Designing an antibody Fv against rabbit gastrotropin

A phenylalanine in a loop, followed by two glycines, was the landmark of this site on rabbit gastrotropin. The site also took in neighboring strands and a helical region bearing both greasy and charged side chains. Every structure and every change in binding here came from computation, and none was measured.

The target sequence was: AFTGKFEMESEKNYDEFMKLLGLPSDVVEKSRNIKIVTEIKQDGQDFTWSHHYSGGQIMTNKFTIGKESEIQTFGGKKFKAVVNMEGGKVVANFPNYQHTSEIKGDKLVEVSSIGGVTYERVSKRLA

The starting antibody Fv, numbered sequentially along each chain, was: VH: QVQLQESGPGLVKPSQTLSLTCSFSGFSLTGLLVEVGWIRQPSGKGLEWLAYINSADETDYNPSLKSRLTISKDTSKNQVSLKITSVTAADTAVYFCARSFFNLTAYWGQGTLVTVSS VL: DIQMTQSTSSLSASVGDRVTITCRASQRVGFFLAWYQQKPGKAVKLLIYYLNFRLSGVPSRFSGSGSGTDYTLTISSLQQEDFATYFCQQRNDLPLTFGQGTKLEIK

A model of the two together, with the target as the first chain:
Amino acid sequence: AFTGKFEMESEKNYDEFMKLLGLPSDVVEKSRNIKIVTEIKQDGQDFTWSHHYSGGQIMTNKFTIGKESEIQTFGGKKFKAVVNMEGGKVVANFPNYQHTSEIKGDKLVEVSSIGGVTYERVSKRLA
Amino acid sequence: QVQLQESGPGLVKPSQTLSLTCSFSGFSLTGLLVEVGWIRQPSGKGLEWLAYINSADETDYNPSLKSRLTISKDTSKNQVSLKITSVTAADTAVYFCARSFFNLTAYWGQGTLVTVSS
Amino acid sequence: DIQMTQSTSSLSASVGDRVTITCRASQRVGFFLAWYQQKPGKAVKLLIYYLNFRLSGVPSRFSGSGSGTDYTLTISSLQQEDFATYFCQQRNDLPLTFGQGTKLEIK
């Protein structure tokens, strides 16, 4: 199950991915040093997915697998999407963008893909 | 350096269509989260967001004005345009072009005054 | 629509004063709040984003804070160049909405 707390321990391809998003360099640099703790509560098909940032900010999304939900992203913009479970992965598809999350051993592996460029974040389970 | 410059008619008569053009430099509208758009300020009043457009022609409009607004871009000229149909005195304002990324409006033009008067 | 209210339209202060400008949202906007500075004849300037992050190049005397539906911009030691109008903006929901502005006048 996805339920647990996970602390970010490594990431791949941050700079290339953020450049594709068009974020200002100030935001990219400030975001590089932020530590993320991801807290997930899974109750069947219902998820509460919270990101706790080292600056004290918390962003929480709630969704039900297979049902349309409103997802708020790191820039604040909200999208309606259907989040699915595919082969043990939580998968969110948007135009030109895909996000997947899976549990591998005791780690949470998140992959974001856009235009052939991927960003990977690996987080170690704390609880 | 990022620069945005508004161009508009100055004076427009009621019921006509107001057309505005933003010419920008120092960036291209290429990032998926980068938007260019319009914010206005009636005299002595606050700022009102009107519309943004991104590199993929995805648009967001202020719903209170959506029926009268059209935003478009010409990527080859680094220009974004706004039309407001059926103008009234309530449309008299300074109009600002701005570059945004995901609703963060970091770069603004100087603004251009448009007066709606018969 | 989320309404942003700056109940003080004008505020007078002297150079060196600590100034606080307030903004109230009709509902929680979390950290999706920004502050802007507007001077006559100049482009609008972004000062603070994500509630309390200062944009590069903005003097350290500017800071943002807030909780619930109440948000503040603080200028810790007012300088002559800080005479301007200040707007808050929420970025949590469309339509994007701004406060009415608070004009800061130097005594």
């Amino acid at each position: 199950a996805f339920t647990g707390k996970f602390e970010m321990e490594s990431e791949k391809n941050y700079d290339e991915f953020m450049k594709l998003l068009g974020l200002p360099s100030d935001v990219v640099e400030k975001s590089r040093n932020i530590k993320i703790v991801t807290e997930i509560k899974q109750d069947g098909q219902d998820f509460t997915w919270s990101h706790h940032y080292s600056g004290g900010q918390i962003m929480t999304n709630k969704f039900t697998i297979g049902k349309e939900s409103e997802i708020q992203t790191f820039g604040g913009k909200k999208f309606k999407a259907v989040v699915n479970m595919e082969g043990g992965k939580v998968v969110a598809n948007f135009p030109n963008y895909q996000h997947t999350s899976e549990i591998k051993g005791d780690k949470l592996v998140e992959v974001s893909s856009i235009g052939g460029v991927t960003y990977e974040r690996v987080s170690k389970r704390l609880a | 350096q990022v620069q945005l410059q508004e161009s508009g008619p100055g004076l427009v008569k009621p019921s006509q269509t107001l057309s505005l053009t933003c010419s920008f430099s120092g960036f291209s509208l290429t990032g998926l989260l980068v938007e260019v758009g319009w914010i206005r300020q009636p005299s002595g009043k606050g700022l009102e967001w009107l519309a943004y457009i991104n590199s993929a022609d995805e648009t967001d409009y202020n719903p209170s004005l959506k029926s009268r607004l059209t935003i478009s871009k010409d990527t080859s000229k680094n220009q974004v345009s706004l039309k407001i149909t059926s103008v009234t005195a309530a449309d008299t304002a300074v109009y600002f072009c701005a570059r945004s990324f995901f609703n963060l409006t970091a770069y603004w033009g100087q603004g251009t005054l448009v007066t709606v008067s018969s | 629509d989320i309404q942003m209210t700056q109940s003080t339209s004008s505020l007078s202060a002297s150079v060196g004063d600590r100034v606080t400008i307030t903004c109230r949202a009709s509902q929680r906007v979390g950290f999706f709040l920004a502050w802007y500075q507007q001077k006559p004849g100049k482009a609008v300037k972004l000062l603070i984003y994500y509630l309390n992050f200062r944009l590069s190049g903005v003097p350290s005397r500017f800071s943002g804070s807030g909780s619930g539906t109440d948000y503040t911009l603080t200028i810790s030691s007012l300088q002559q160049e800080d005479f301007a109008t200040y707007f808050c903006q929420q970025r949590n929901d469309l339509p994007l909405t701004f406060g009415q502005g608070t004009k800061l006048e130097i005594k």

At the start, the heavy-chain loops lay against target Leu21 through Pro24 and Gly75, while the light chain reached from target Asp26 and Lys30 across to Gln57 and Gln72. Acidic binder residues paired with target Lys77 and Lys78, and light-chain Tyr50 hydrogen-bonded to the backbone of the landmark, Phe74.

The first step combined heavy-chain Thr105Val with light-chain Asn92Leu, and recognition of the target was predicted to deteriorate. Heavy-chain position 105 made no lasting contact in either form. In CDR-L3, leucine gave up the asparagine's side-chain hydrogen bond to target Gln72 and bonded through its backbone instead. That loss may have mattered, but the two mutations were not separated.

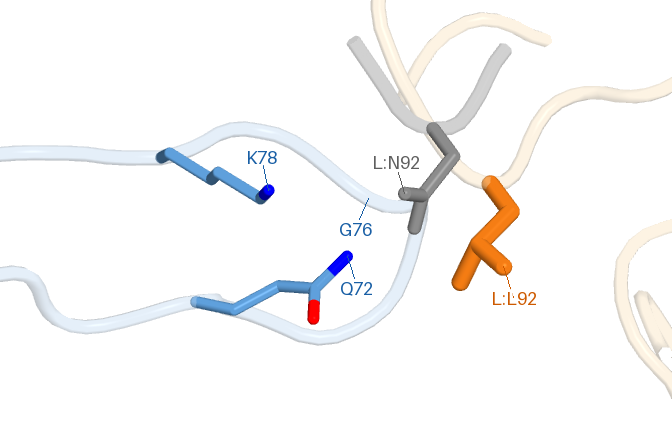
Light-chain Asn92Leu is shown with the old side chain gray, the new one orange, and target Gln72, Gly76 and Lys78 blue. Throughout, dashed lines are the polar contacts of just the one model drawn; the description keeps to bonds found in a majority of the models.

With heavy-chain Gly31Trp, the binder gripped the target worse in the model. This CDR-H1 glycine had only brushed target Leu20, Leu21 and Gly22. Tryptophan settled against Gly22 while heavy-chain Val34 lost its contact there, so the bulky ring may have displaced a useful neighbor.

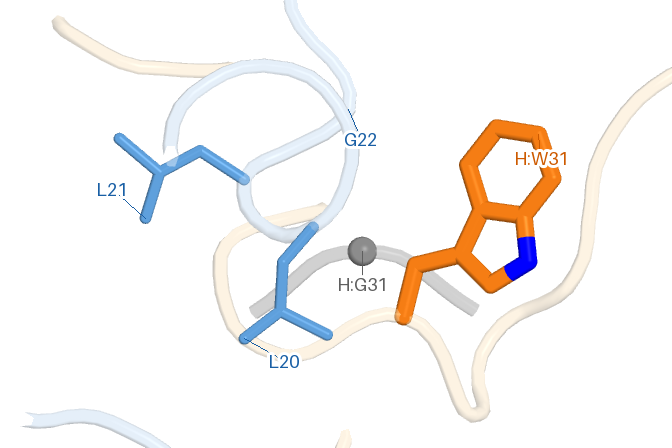
Heavy-chain Gly31Trp is shown beside target Leu20, Leu21 and Gly22.

Bearing heavy-chain Thr59Lys, the binder was predicted to bind slightly more strongly. Neither residue at this CDR-H2 position held on to the target. Light-chain Asn92 gained a backbone hydrogen bond to target Gln72, but no local contact explained the gain. This became the best design so far, and the lysine was carried forward.

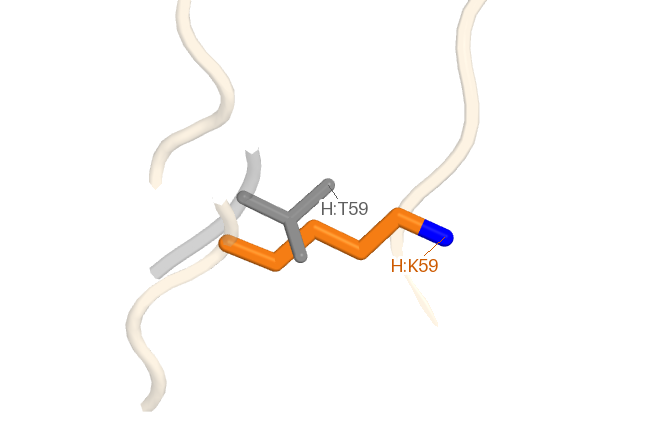
Heavy-chain Thr59Lys is shown with no target residue near enough to draw.

For light-chain Gly30Asn/Phe53Leu, the model expected binding to hold. The new asparagine in CDR-L1 merely grazed target Gln57 and Ile58, while position 53 in CDR-L2 exchanged target Ile34 for Lys30. It looked like an even trade, and the pair was not kept.

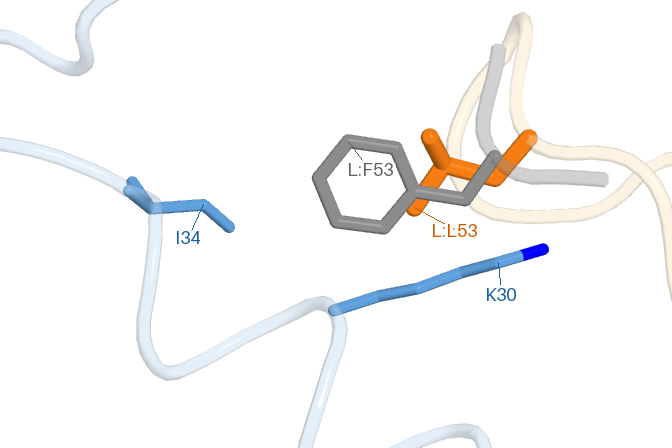
Light-chain Phe53Leu is shown with target Lys30 and Ile34.

The computed effect of the next step, light-chain Tyr49Leu, was probably unfavorable. This framework tyrosine had lightly touched target Asp26, Val27 and Lys30. Leucine made no lasting contact, perhaps because it was too short to reach that helix.

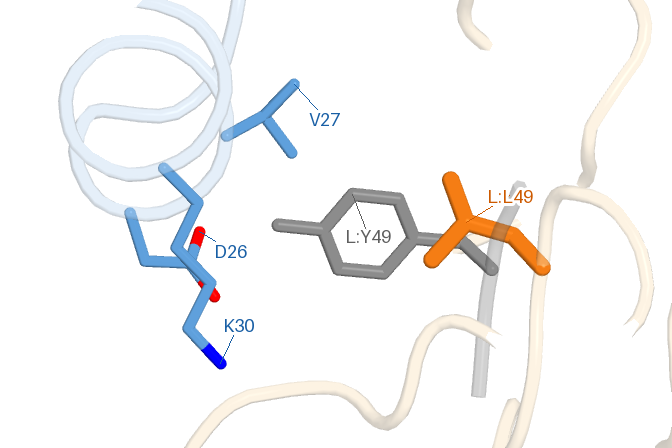
Light-chain Tyr49Leu is shown with target Asp26, Val27 and Lys30.

When light-chain Phe32Ile was made, predicted recognition continued about unaltered. The CDR-L1 ring had rested against target Gln72, Phe74, Gly75 and Gly76, and isoleucine kept only Gly76. New contacts elsewhere, including a hydrogen bond from light-chain Tyr49 to target Asp26, may have compensated. The phenylalanine stayed.

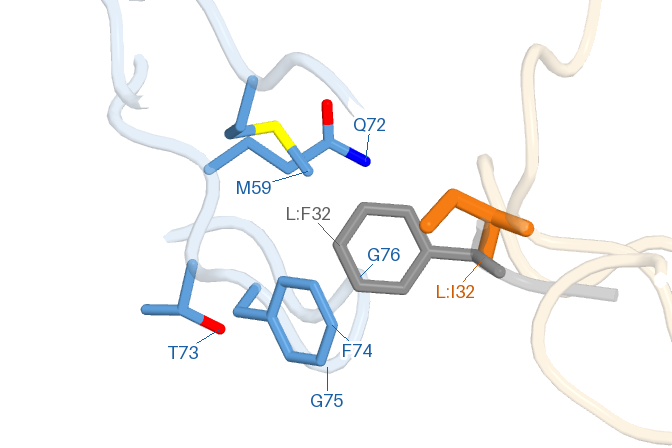
Light-chain Phe32Ile is shown with target Met59 and Gln72 through Gly76.

With heavy-chain Leu104Lys, the modelled grip was slightly worse. The CDR-H3 leucine had no regular partner, whereas lysine lay against target Pro24 and formed a salt bridge with Asp26. But the pose shifted, and packing was lost between heavy-chain Leu33 and target Leu21, and between light-chain Tyr50 and target Phe74. The new charge pair apparently did not repay those losses.

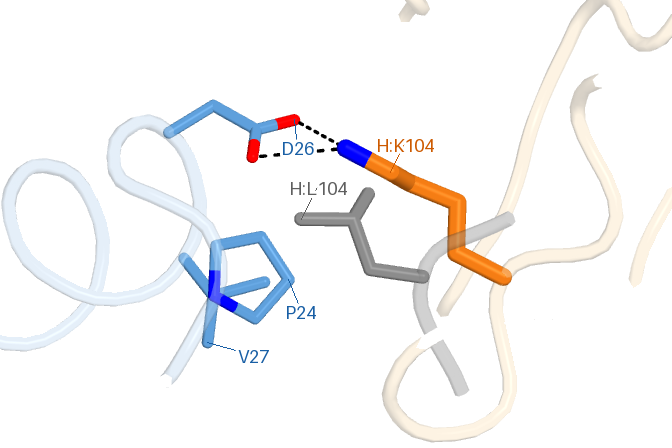
Heavy-chain Leu104Lys is shown with target Pro24, Asp26 and Val27.

Carrying light-chain Asn92Asp, the binder was expected to bind with much the same strength. Aspartate is nearly the shape of asparagine, and it preserved the hydrogen bond to target Gln72 along with the backbone bonds to Gln72 and Lys78. The added charge brought no evident benefit and was not adopted.

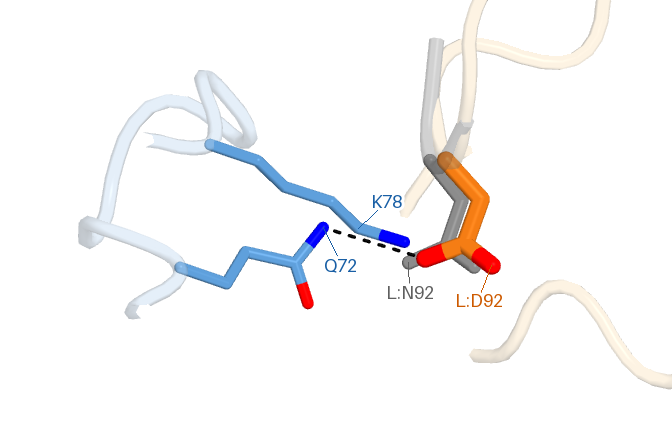
Light-chain Asn92Asp is shown with target Gln72 and Lys78.

For heavy-chain Phe101Thr, the model expected binding to stay level. The CDR-H3 phenylalanine had leaned on target Leu23, and the smaller threonine met Gly22 instead. The light chain picked up hydrogen bonds to target Gln57 and Val27, which may have offset the missing ring.

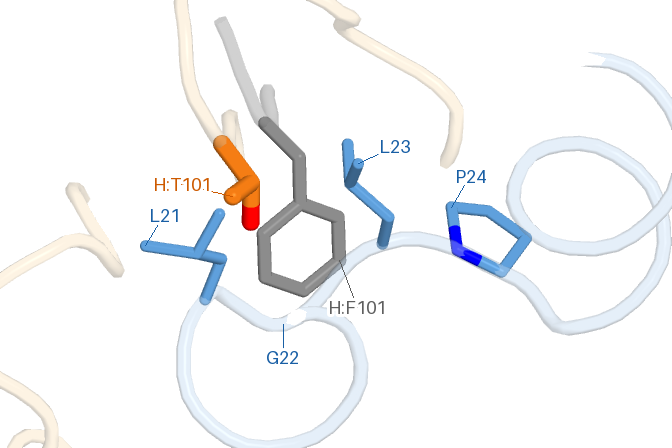
Heavy-chain Phe101Thr is shown with target Leu21 through Pro24.

Heavy-chain Phe101Tyr came next, and its predicted effect was neutral. Tyrosine moved the contact from target Leu23 to Pro24 and Val27, while heavy-chain Leu33 took up Leu23 and heavy-chain Glu35 lost its salt bridge to target Lys77. Position 101 therefore seemed tolerant of quite different side chains, and phenylalanine remained.

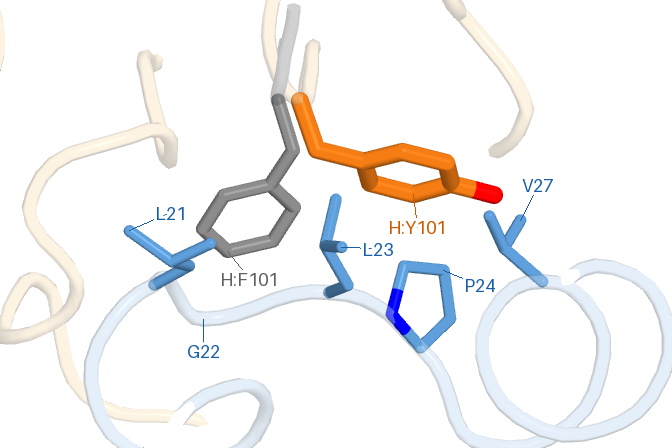
Heavy-chain Phe101Tyr is shown with target Leu21 through Pro24 and Val27.

Once light-chain Tyr49Glu was made, computed recognition deteriorated. Glutamate did reach target Val27, but light-chain Arg54 lost its backbone hydrogen bond to target Lys30, and light-chain Ser56 came away from target Asp26. Removing the ring and putting an acid near that aspartate may have unsettled this edge of the interface.

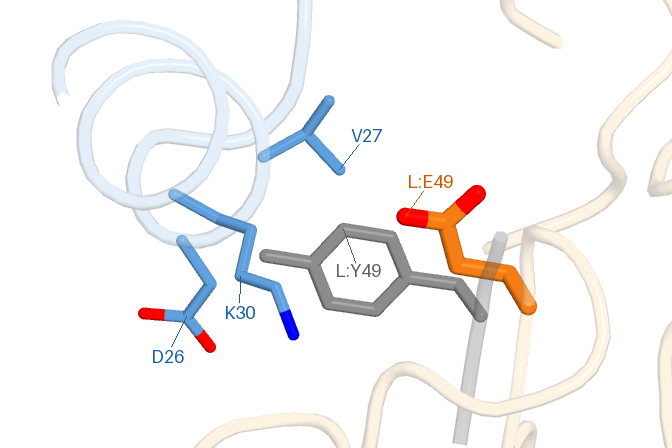
Light-chain Tyr49Glu is shown with target Asp26, Val27 and Lys30.

With heavy-chain Glu58Gln, the binder was predicted to grip worse. The CDR-H2 glutamate had no stable contact, and glutamine gained one with target Pro95. Meanwhile heavy-chain Leu32 left target Ile114, and light-chain Asn92 lost its backbone bonds to target Gln72 and Lys78. Those losses, or the removal of negative charge near target Lys77, could have been responsible.

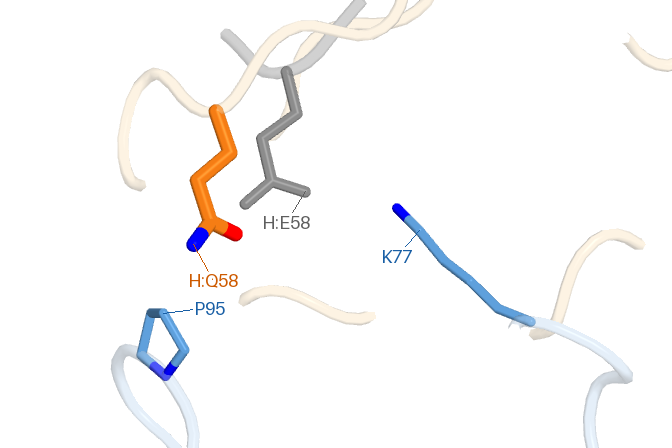
Heavy-chain Glu58Gln is shown with target Lys77 and Pro95.

Bearing light-chain Leu55Asn/Asn92Tyr, the binder bound less strongly in the model. Position 55 in CDR-L2 had skimmed target Asp26 and Lys30, and now skimmed only Lys30. Tyrosine at 92 kept the backbone bonds but replaced the side-chain hydrogen bond to target Gln72 with packing. Either mutation could have carried the cost.

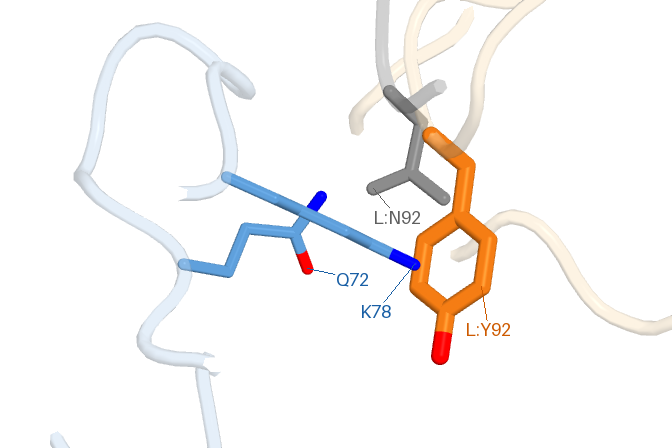
Light-chain Asn92Tyr is shown with target Gln72 and Lys78.

For heavy-chain Phe102Trp, the model expected binding to rise. This CDR-H3 phenylalanine had touched target Leu23 and Gly75. Tryptophan kept both and added Val27 and Phe74, so its larger ring plausibly filled more of the hydrophobic space between the helical region and the landmark loop. It joined heavy-chain Lys59 in the best design so far.

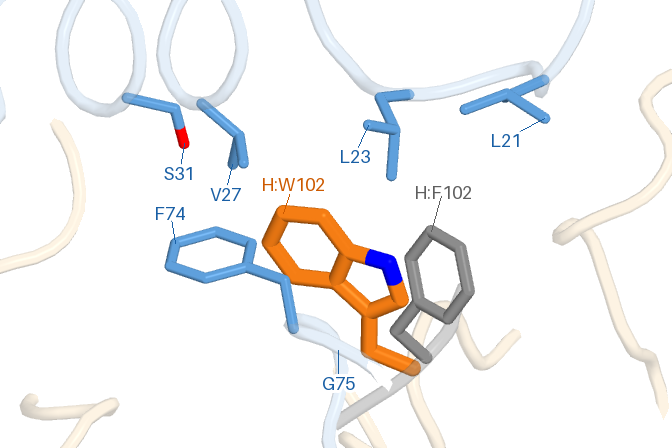
Heavy-chain Phe102Trp is shown with target Leu21, Leu23, Val27, Ser31, Phe74 and Gly75.

The following step, heavy-chain Gly31Lys, was computed to be neutral. Lysine rested on target Leu21 and Gly22, which glycine had scarcely met, but heavy-chain Leu33 and Phe101 both lost target Leu23. A flexible chain seemed easier to accommodate here than tryptophan had been, though it earned no place in the design.

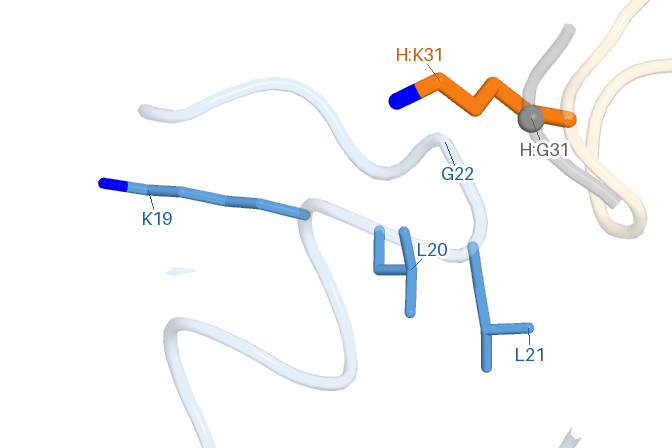
Heavy-chain Gly31Lys is shown with target Lys19 through Gly22.

When heavy-chain Leu33Asp was made, predicted recognition probably deteriorated. The CDR-H1 leucine had nestled against target Leu21 and Leu23, with a backbone-to-backbone hydrogen bond to Leu21. Aspartate lost that bond and hardly reached either residue, as might be expected of a charge placed against a greasy patch.

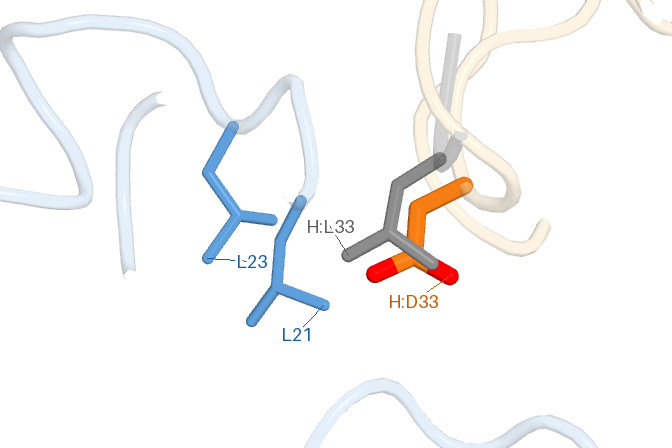
Heavy-chain Leu33Asp is shown with target Leu21 and Leu23.

With light-chain Tyr49Trp, the modelled grip was about the same. In the best design so far, the tyrosine lay against target Val27. Tryptophan added Lys30, although light-chain Arg54 lost its backbone bond to that residue. Taken with the leucine and glutamate results, this suggested that an aromatic ring suited the position. Tyrosine was retained.

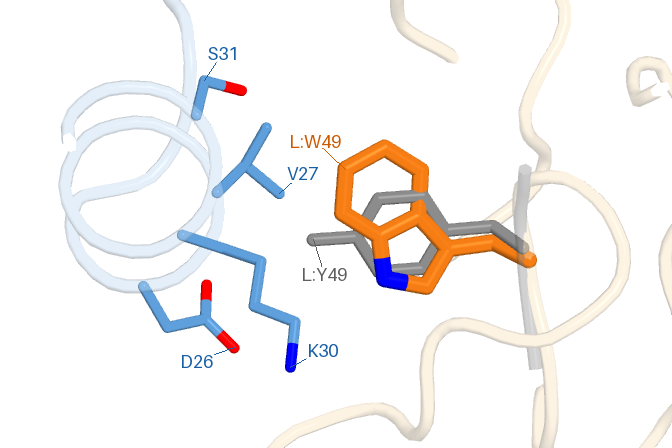
Light-chain Tyr49Trp is shown with target Asp26, Val27, Lys30 and Ser31.

Carrying light-chain Asn92Glu, the binder was predicted to bind less strongly. Glutamate kept the hydrogen bond to target Gln72 and added a salt bridge and a backbone bond to Lys78. However, light-chain Tyr50 lost its bond to the backbone of target Phe74, and light-chain Phe53 left target Ile34. Since aspartate had been tolerated in an earlier design, the extra length was a likelier culprit than the charge.

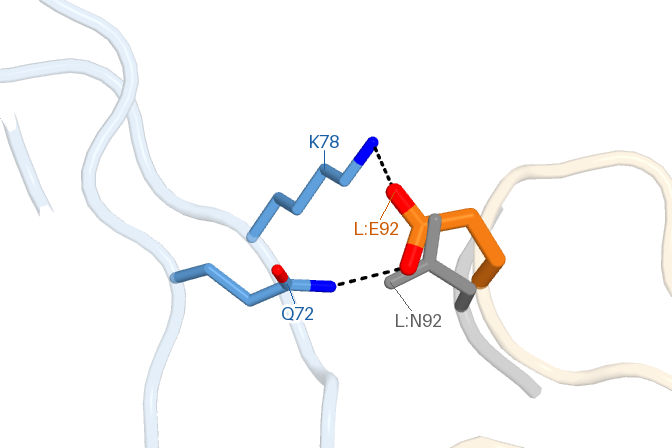
Light-chain Asn92Glu is shown with target Gln72 and Lys78.

For heavy-chain Leu33Ala together with light-chain Asn92Phe, the model expected binding to rise. Alanine, unlike aspartate, preserved the backbone bond to target Leu21 and the packing against Leu21 and Leu23. Phenylalanine traded the side-chain bond to target Gln72 for a backbone one and reached across to Gln57 and Met59. That new packing offered a plausible explanation, but neither mutation was tested alone. Both were carried forward.

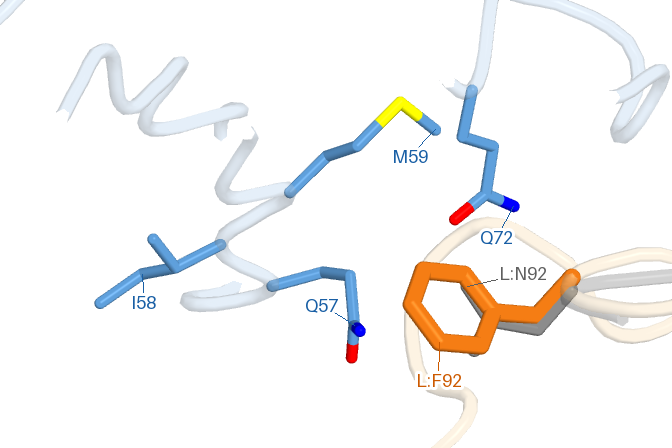
Light-chain Asn92Phe is shown with target Gln57, Ile58, Met59 and Gln72, with the old binder laid onto the new pose.

The best design overall thus carried heavy-chain Leu33Ala/Thr59Lys/Phe102Trp and light-chain Asn92Phe. It was predicted to bind far better than the start, with moderate confidence in the modelled interface.

Its sequence was: VH: QVQLQESGPGLVKPSQTLSLTCSFSGFSLTGLAVEVGWIRQPSGKGLEWLAYINSADEKDYNPSLKSRLTISKDTSKNQVSLKITSVTAADTAVYFCARSFWNLTAYWGQGTLVTVSS VL: DIQMTQSTSSLSASVGDRVTITCRASQRVGFFLAWYQQKPGKAVKLLIYYLNFRLSGVPSRFSGSGSGTDYTLTISSLQQEDFATYFCQQRFDLPLTFGQGTKLEIK

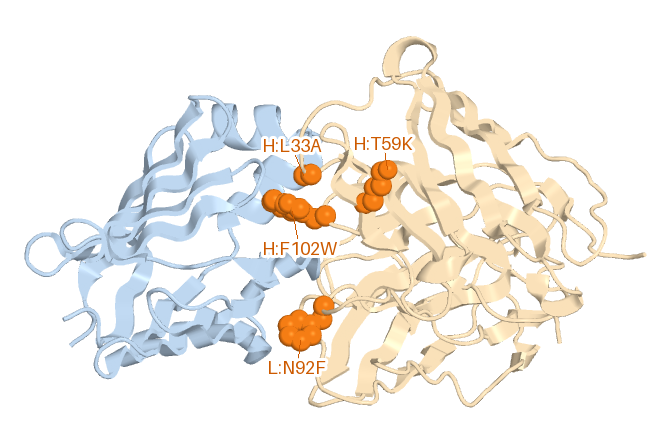
The final complex is shown with the target pale blue, the binder pale orange, and the side chains that differ from the start as orange spheres.

So what did this target want from a binder? The predictions most clearly favored a large aromatic at heavy-chain 102, where tryptophan ended up against target Met18, Leu23 and Phe74. They favored a nonpolar residue at heavy-chain 33 that kept the backbone bond to target Leu21, and alanine was large enough. Light-chain 49 did best with an aromatic ring facing target Asp26 and Val27. Lysine at heavy-chain 59 helped slightly, for no visible reason.

Around that core, the favored design kept acids at heavy-chain 35 and 60 for target Lys77, and at light-chain 93 for target Lys78, though none of these was varied. It also kept glutamate at heavy-chain 58, which finally hydrogen-bonded to target Asn96. At light-chain 92, asparagine or aspartate served target Gln72 about equally, and phenylalanine reaching target Gln57 and Met59 was favored alongside heavy-chain Ala33. Leucine and tyrosine there appeared only in losing pairs, so bulk alone was no recipe.

The predictions argued against tryptophan at heavy-chain 31, glutamine at heavy-chain 58 and glutamate at light-chain 49 or 92, mildly against lysine at heavy-chain 104, and probably against aspartate at heavy-chain 33 and leucine at light-chain 49. On the whole, they favored extending the packing while preserving backbone hydrogen bonds, and did not reward new salt bridges that came at the expense of existing contacts.